The target is a DUF2577 domain-containing protein, or possibly one domain of it. Its binding site is built from strands and loops that mix nonpolar side chains with charged ones.

Target sequence: MVIVKGLVLTAEGPIPVEKLEVGMLVIDRGHRARKLTKIEKVHLHQTLHFERNKNLVVAGNSVLFTVTGMRSAITLKNVKKAKEGRIQMLLDANKLQDDTMKIKKEEATGYRLFIEGGSDVMVNGYNVTDREVE

Starting design, a 71-residue minibinder: MSKKWKGAIYKDGDIVIAAFREGGFVYYRFIFKGEAFYSSSLATNKSLLKEAKKAAKAYSKEIKKAYEKSQ

Computed backbone of the complex, before any changes:
């Protein structure tokens, strides 16, 4: 997963993605801490923004945990065509939050996170993962 | 552990919950049977103790399930 801006949940609490360090324990959607093994800076040409979760910015191809499963904005036909779309996030404890994803064509530096034994993190309350599964 | 997690704020049976508020969210650490689990929720105007009590109710089943999966 590639995060441009947001607070990543760790065993030490929330940490801005640009201040993460290898060896820190990041939290997955199963509430478990996993070791951050590598961080890469990556250059992006497309980002994903949120109307309600305004401080969260991720790579445009990011996968999110929604009520309909793990979904990428760029693979949803309505969002791909309109460059934005409504989404219903499935938060912890089965709580729902409506939001609007917005695809922005922009240059940005993101942080690619590598996690031992895991593939997802919690950032500003949303679950972000590497790719669609199932 | 960071200083933010020092001391228990609330105990719900075998689950001990520490909580703090930051950036519009409340962050939780759950200790169950010696293992740590974590979550967060959108902050409200309630006290941290009230938020921890709500979190105990909301997350207890998920925390116990996560513990069982790790066994």
């Amino acid at each position: 997963m590639v995060i441009v801006k947001g607070l990543v949940l760790t065993a030490e609490g929330p940490i801005p993605v640009e201040k993460l360090e290898v060896g820190m324990l990041v939290i997955d959607r199963g509430h478990r801490a996993r070791k951050l093994t590598k961080i890469e800076k990556v250059h992006l040409h497309q980002t994903l923004h949120f109307e309600r979760n305004k401080n969260l910015v991720v790579a445009g191809n990011s996968v999110l945990f929604t009520v309909t499963g793990m979904r990428s904005a760029i693979t949803l036909k309505n969002v791909k065509k309109a460059k934005e779309g409504r989404i219903q996030m499935l938060l912890d404890a089965n709580k729902l939050q409506d939001d609007t994803m917005k695809i922005k064509k922009e240059e940005a530096t993101g942080y690619r996170l590598f996690i031992e034994g895991g593939s997802d993190v919690m950032v500003n309350g949303y679950n972000v993962t590497d790719r669609e599964v199932e | 552990m960071s200083k933010k997690w020092k001391g228990a704020i609330y105990k719900d049976g075998d689950i001990v919950i520490a909580a703090f508020r930051e950036g519009g969210f409340v962050y939780y650490r759950f200790i169950f049977k010696g293992e740590a689990f974590y979550s967060s929720s959108l902050a409200t105007n309630k006290s941290l103790l009230k938020e921890a009590k709500k979190a105990a109710k909301a997350y207890s089943k998920e925390i116990k399930k996560a513990y069982e999966k790790s066994q």

At the outset, the binder's fourth strand lies across the site, with Phe37 against target His31 and Arg32, Tyr38 against target Ala11 and Ile27, and Ser39 hydrogen-bonded to target Asp92. Binder Trp5, Phe20, Phe25 and Tyr27 add aromatic contacts, and the helix reaches target His31, Asp92 and Ala93. All structures and outcomes here are computed, with nothing measured in a laboratory.

Round 1 makes I17V+S41T+L42P, and the result is predicted to bind more tightly. None of the old residues holds a steady contact, whereas Thr41 now rests on target Asp92 and Pro42 on target Leu91. Val17 makes no lasting contact. Extra packing along the fourth strand is a plausible cause, though no single substitution can be credited. This variant becomes the working design.

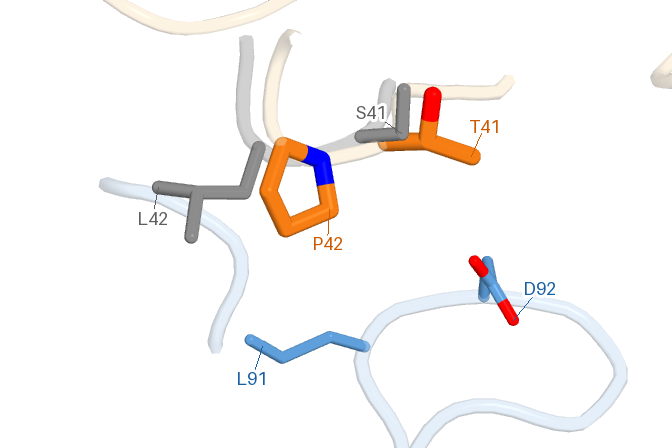
L42P and S41T beside target Leu91 and Asp92, with old side chains in gray, new ones in orange and target residues in blue. Each close-up shows one of several predicted models, with close polar atoms joined by dashes; the discussion ignores those that don't recur across predictions.

Round 2 tries Y38M, which is predicted to bind far more weakly and is dropped. Binder Tyr38 covers target Ala11 and Ile27 while its backbone hydrogen-bonds to that of target His31. With methionine, the binder cannot be placed reliably. The backbone groups are unchanged, so the loss probably comes from replacing a broad ring with a flexible chain.

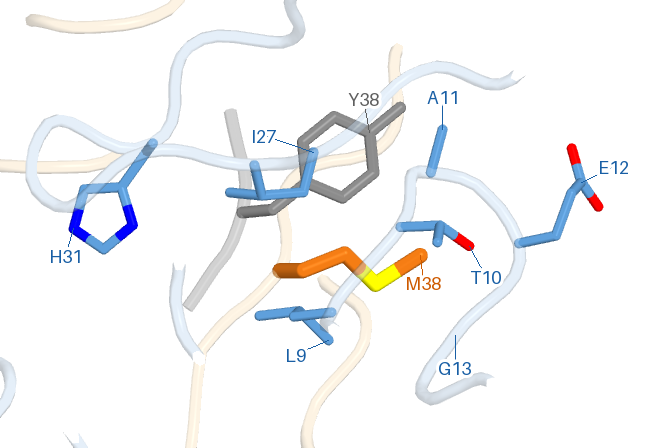
Y38M among target Leu9, Ala11, Ile27 and His31.

In round 3, S2R+E35M+Y67D gives much weaker predicted binding, so the working design stands. Binder Ser2 has a backbone hydrogen bond to target Glu12, Glu35 forms a salt bridge with target Arg32, and Tyr67 grazes that arginine. The variant yields no dependable complex. Losing the salt bridge may matter, but the three effects cannot be separated.

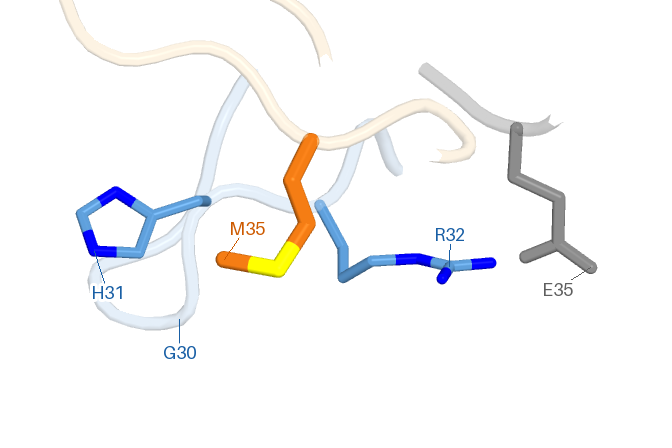
E35M, overlaid on the earlier pose, near target Gly30, His31 and Arg32.

Round 4 tests S2T, and predicted binding is about the same. Threonine gives up the hydrogen bond and most of the packing that binder Ser2 has with target Glu12, which suggests that this loop contact contributes little. Serine stays.

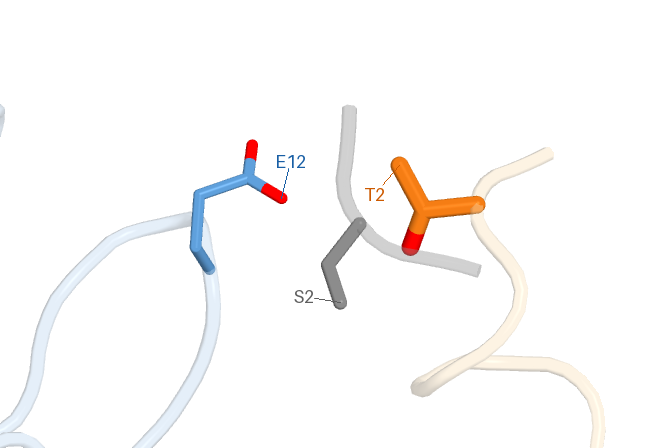
S2T next to target Glu12.

With M1R in round 5, the binder is predicted to bind more tightly, and arginine joins the working design. Old and new residues alike only brush target Glu12, so the contacts do not explain the gain. Attraction between opposite charges is possible, but no salt bridge appears.

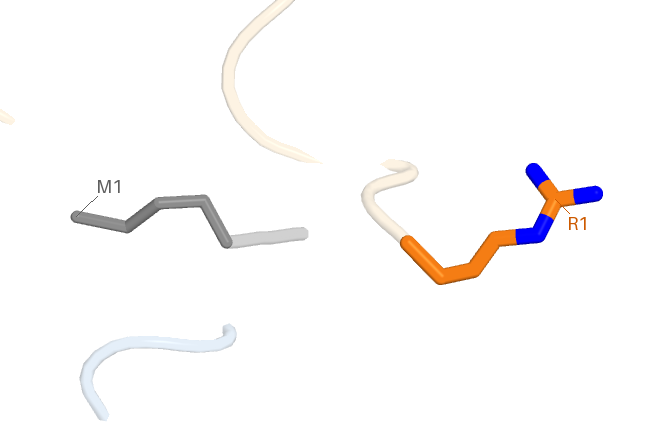
M1R, with the old binder overlaid on the new pose and no target residue near enough to draw.

Round 6 introduces A66N, predicted to bind far more weakly. Ala66, on the binder's helix, sits against target Arg32, while asparagine instead meets target Gly30 and hydrogen-bonds to its backbone. Binder Glu35 and Ser70 gain polar contacts with Arg32, and Glu62 replaces Ile63 in packing against target His31. New polar contacts need not make a better interface, and the larger side chain may disturb a close fit. Alanine is retained.

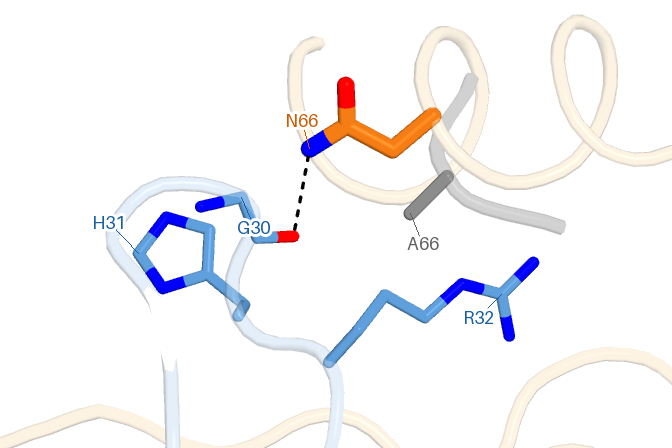
A66N beside target Gly30, His31 and Arg32.

Round 7 brings F20K, and modelled binding weakens sharply. Binder Phe20 lies against target Pro14, a favorable pairing of an aromatic face with a proline ring. Lysine loses this and only skims target Glu12, apparently a poor trade despite the opposite charges. Phenylalanine remains.

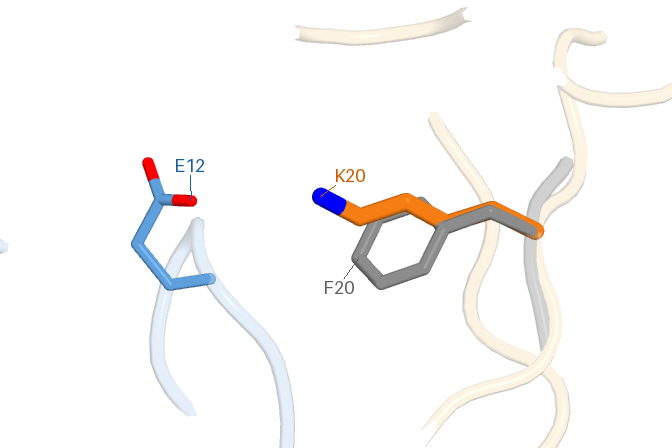
F20K near target Glu12, with the old binder overlaid on the new pose.

In round 8, Y59L is predicted to bind more tightly. Binder Tyr59 touches target His31, Asp92 and Ala93, whereas leucine keeps only Ala93. A smaller nonpolar side chain may let the helix settle more comfortably, so fit seems to matter more here than the extent of contact. Leu59 is carried forward.

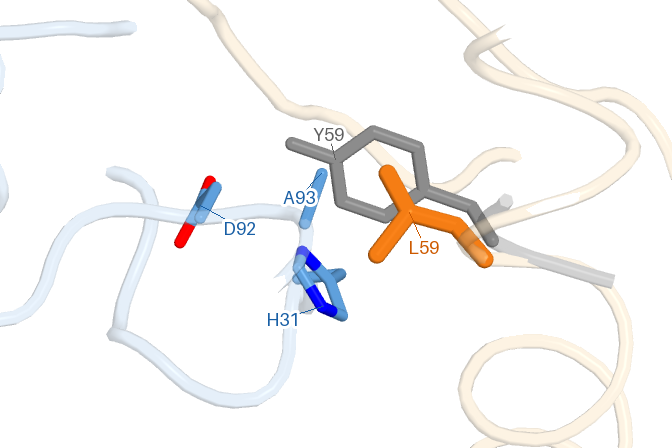
Y59L with target His31, Asp92 and Ala93.

Round 9 tries F37Q, which is expected to bind much more weakly and is set aside. Binder Phe37 lies against target His31 and Arg32, whose flat side-chain groups are good partners for an aromatic ring. Glutamine gives no trustworthy docked arrangement, plausibly because a flexible amide cannot supply that nonpolar surface.

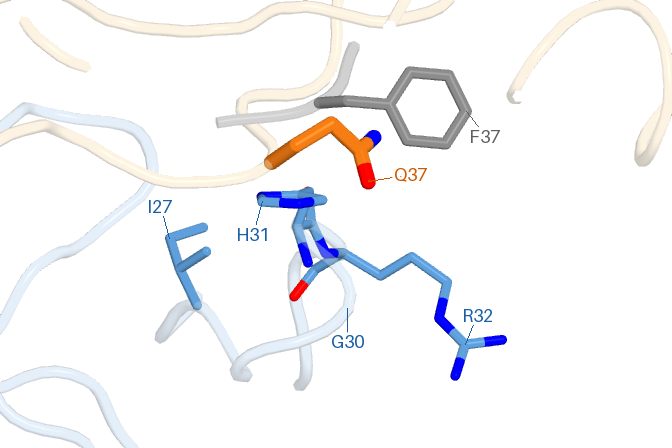
F37Q, overlaid on the earlier pose, with target Ile27, Gly30, His31 and Arg32.

Y38F, in round 10, leaves predicted binding essentially unchanged. Phenylalanine preserves both the packing against target Ala11 and Ile27 and the backbone hydrogen bonding to target His31. Read alongside Y38M, this suggests that the ring matters and the hydroxyl is dispensable. The working design keeps tyrosine.

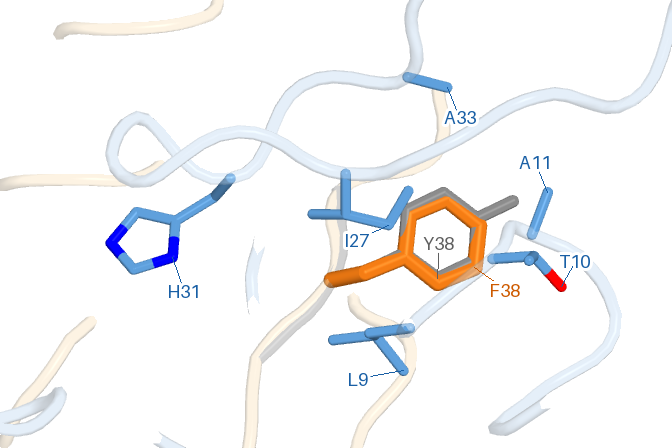
Y38F among target Leu9, Ala11, Ile27, His31 and Ala33.

Round 11 makes F37H, and the variant is predicted to bind far more weakly. The new histidine still touches target His31 but loses target Arg32. Aromaticity alone seems insufficient when the ring is smaller and more polar, and binder Phe37 stays.

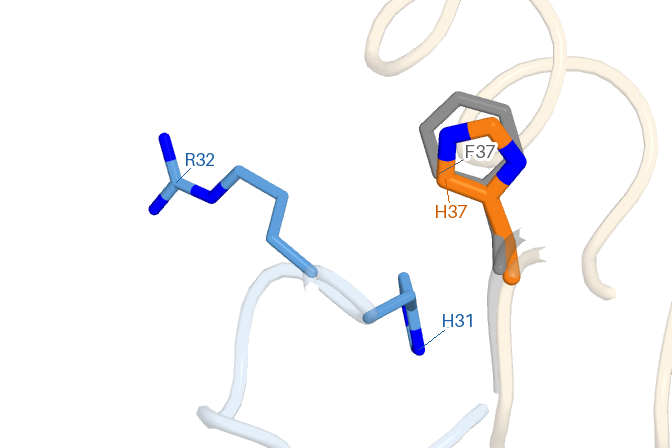
F37H beside target His31 and Arg32.

Round 12 combines W5F+Y27L+L59F, with a steep fall in predicted binding. In the working design, Trp5 rests on target Ala11 and hydrogen-bonds to its backbone, Tyr27 covers target Leu9 and Pro14, and Leu59 meets target Ala93. The variant's placement is uncertain. Phe5 lacks the indole's hydrogen-bond donor, Leu27 lacks a ring and Phe59 restores bulk, and any of these could contribute. None is kept.

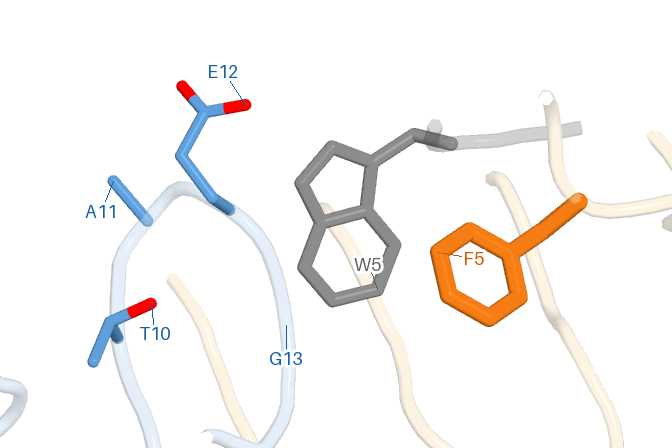
W5F, overlaid on the earlier pose, by target Thr10, Ala11, Glu12 and Gly13.

In round 13, K69R is predicted to bind about as tightly as before and is not adopted. Binder Lys69 just reaches target Arg32, and arginine puts its positive charge close to that same residue. Any repulsion seems minor, perhaps because water screens it.

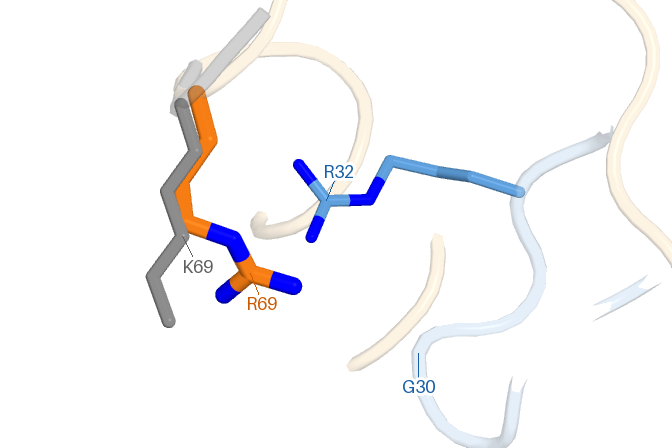
K69R near target Gly30 and Arg32.

Round 14 tests S39T, which is predicted to bind much more weakly. Both residues hydrogen-bond to target Asp92, and the variant even gains a salt bridge from binder Glu35 to target Arg32 and packing of binder Glu62 against target His31. These contacts do not account for the loss, although threonine's extra methyl group may crowd the site. Serine is retained.

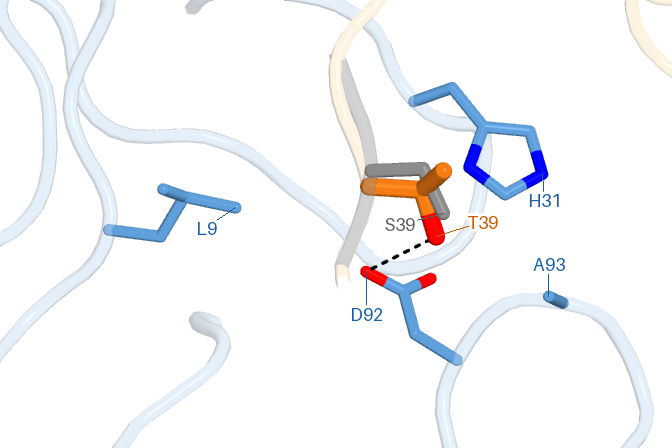
S39T among target Leu9, His31, Asp92 and Ala93.

For R1M+G7D+P42F in round 15, computed binding is far weaker. Binder positions 1 and 7 have no stable target contact before or after, while Phe42 loses proline's contact with target Leu91. The binder shifts, losing a backbone hydrogen bond from Tyr38 to target His31 and the bond from Ser39 to target Asp92. R1M reverses an earlier gain, but its share of the effect is unknown. The working design is unchanged.

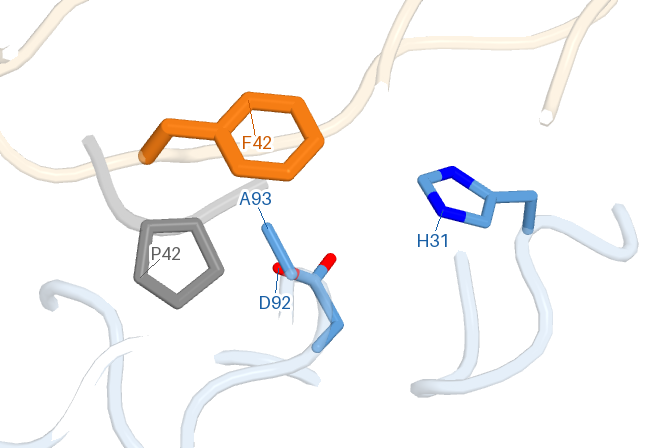
P42F with target His31, Asp92 and Ala93, the old binder overlaid on the new pose.

Round 16 makes F25G+F37Y+P42V, which is predicted to bind far more weakly and is discarded. Beforehand, binder Phe25 covers target Asn124 and Gly125, Phe37 meets target His31 and Arg32, and Pro42 meets target Leu91. Afterwards, no reliable complex emerges. Removing a ring, adding a hydroxyl and freeing the backbone from proline's constraint are all possible causes.

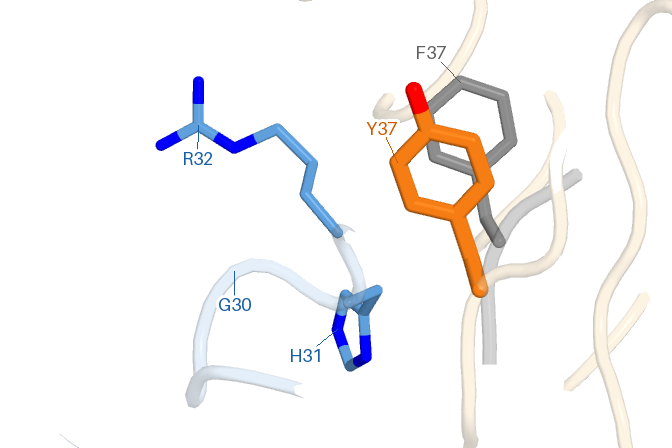
F37Y, overlaid on the earlier pose, near target Gly30, His31 and Arg32.

The best design overall is the one from round 8, carrying M1R+I17V+S41T+L42P+Y59L. It is predicted to bind far more tightly than the start, and its interface is modelled with confidence.

Final sequence: RSKKWKGAIYKDGDIVVAAFREGGFVYYRFIFKGEAFYSSTPATNKSLLKEAKKAAKALSKEIKKAYEKSQ

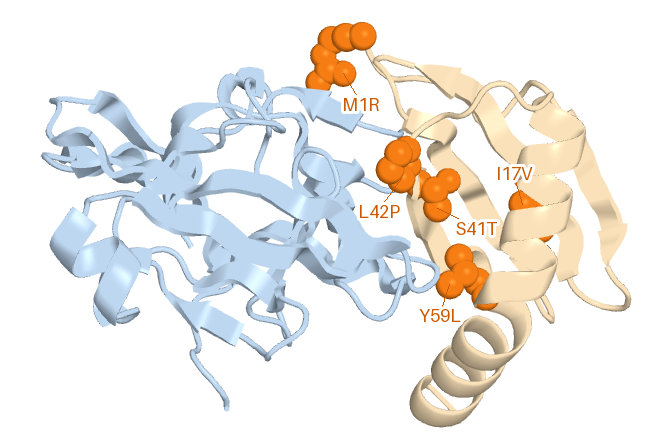
The whole final complex, with the target in pale blue, the binder in pale orange and side chains that differ from the start as orange spheres.

Against this target, the predictions favor a binder anchored by its fourth strand. Position 37 does best with phenylalanine against target His31 and Arg32. Position 38 takes tyrosine or phenylalanine over target Ala11 and Ile27, with its backbone paired to His31, and position 39 prefers a small serine bonded to target Asp92. Binder Thr41 and Pro42, favored only as part of a group, extend the strand's contacts to target Lys95 and Leu91 in the final complex.

Around that strand, the predictions favor binder Phe20 on target Pro14 and compact nonpolar residues on the helix, with Leu59 at target Ala93 and Ala66 at target Arg32. Arginine at position 1 helps for unclear reasons. Binder Trp5, Phe25 and Tyr27 supply aromatic contacts that seem worth keeping, though none is tested alone. The substitutions to avoid are glutamine or histidine at 37, methionine at 38, lysine at 20, and even modest enlargements such as threonine at 39 or asparagine at 66.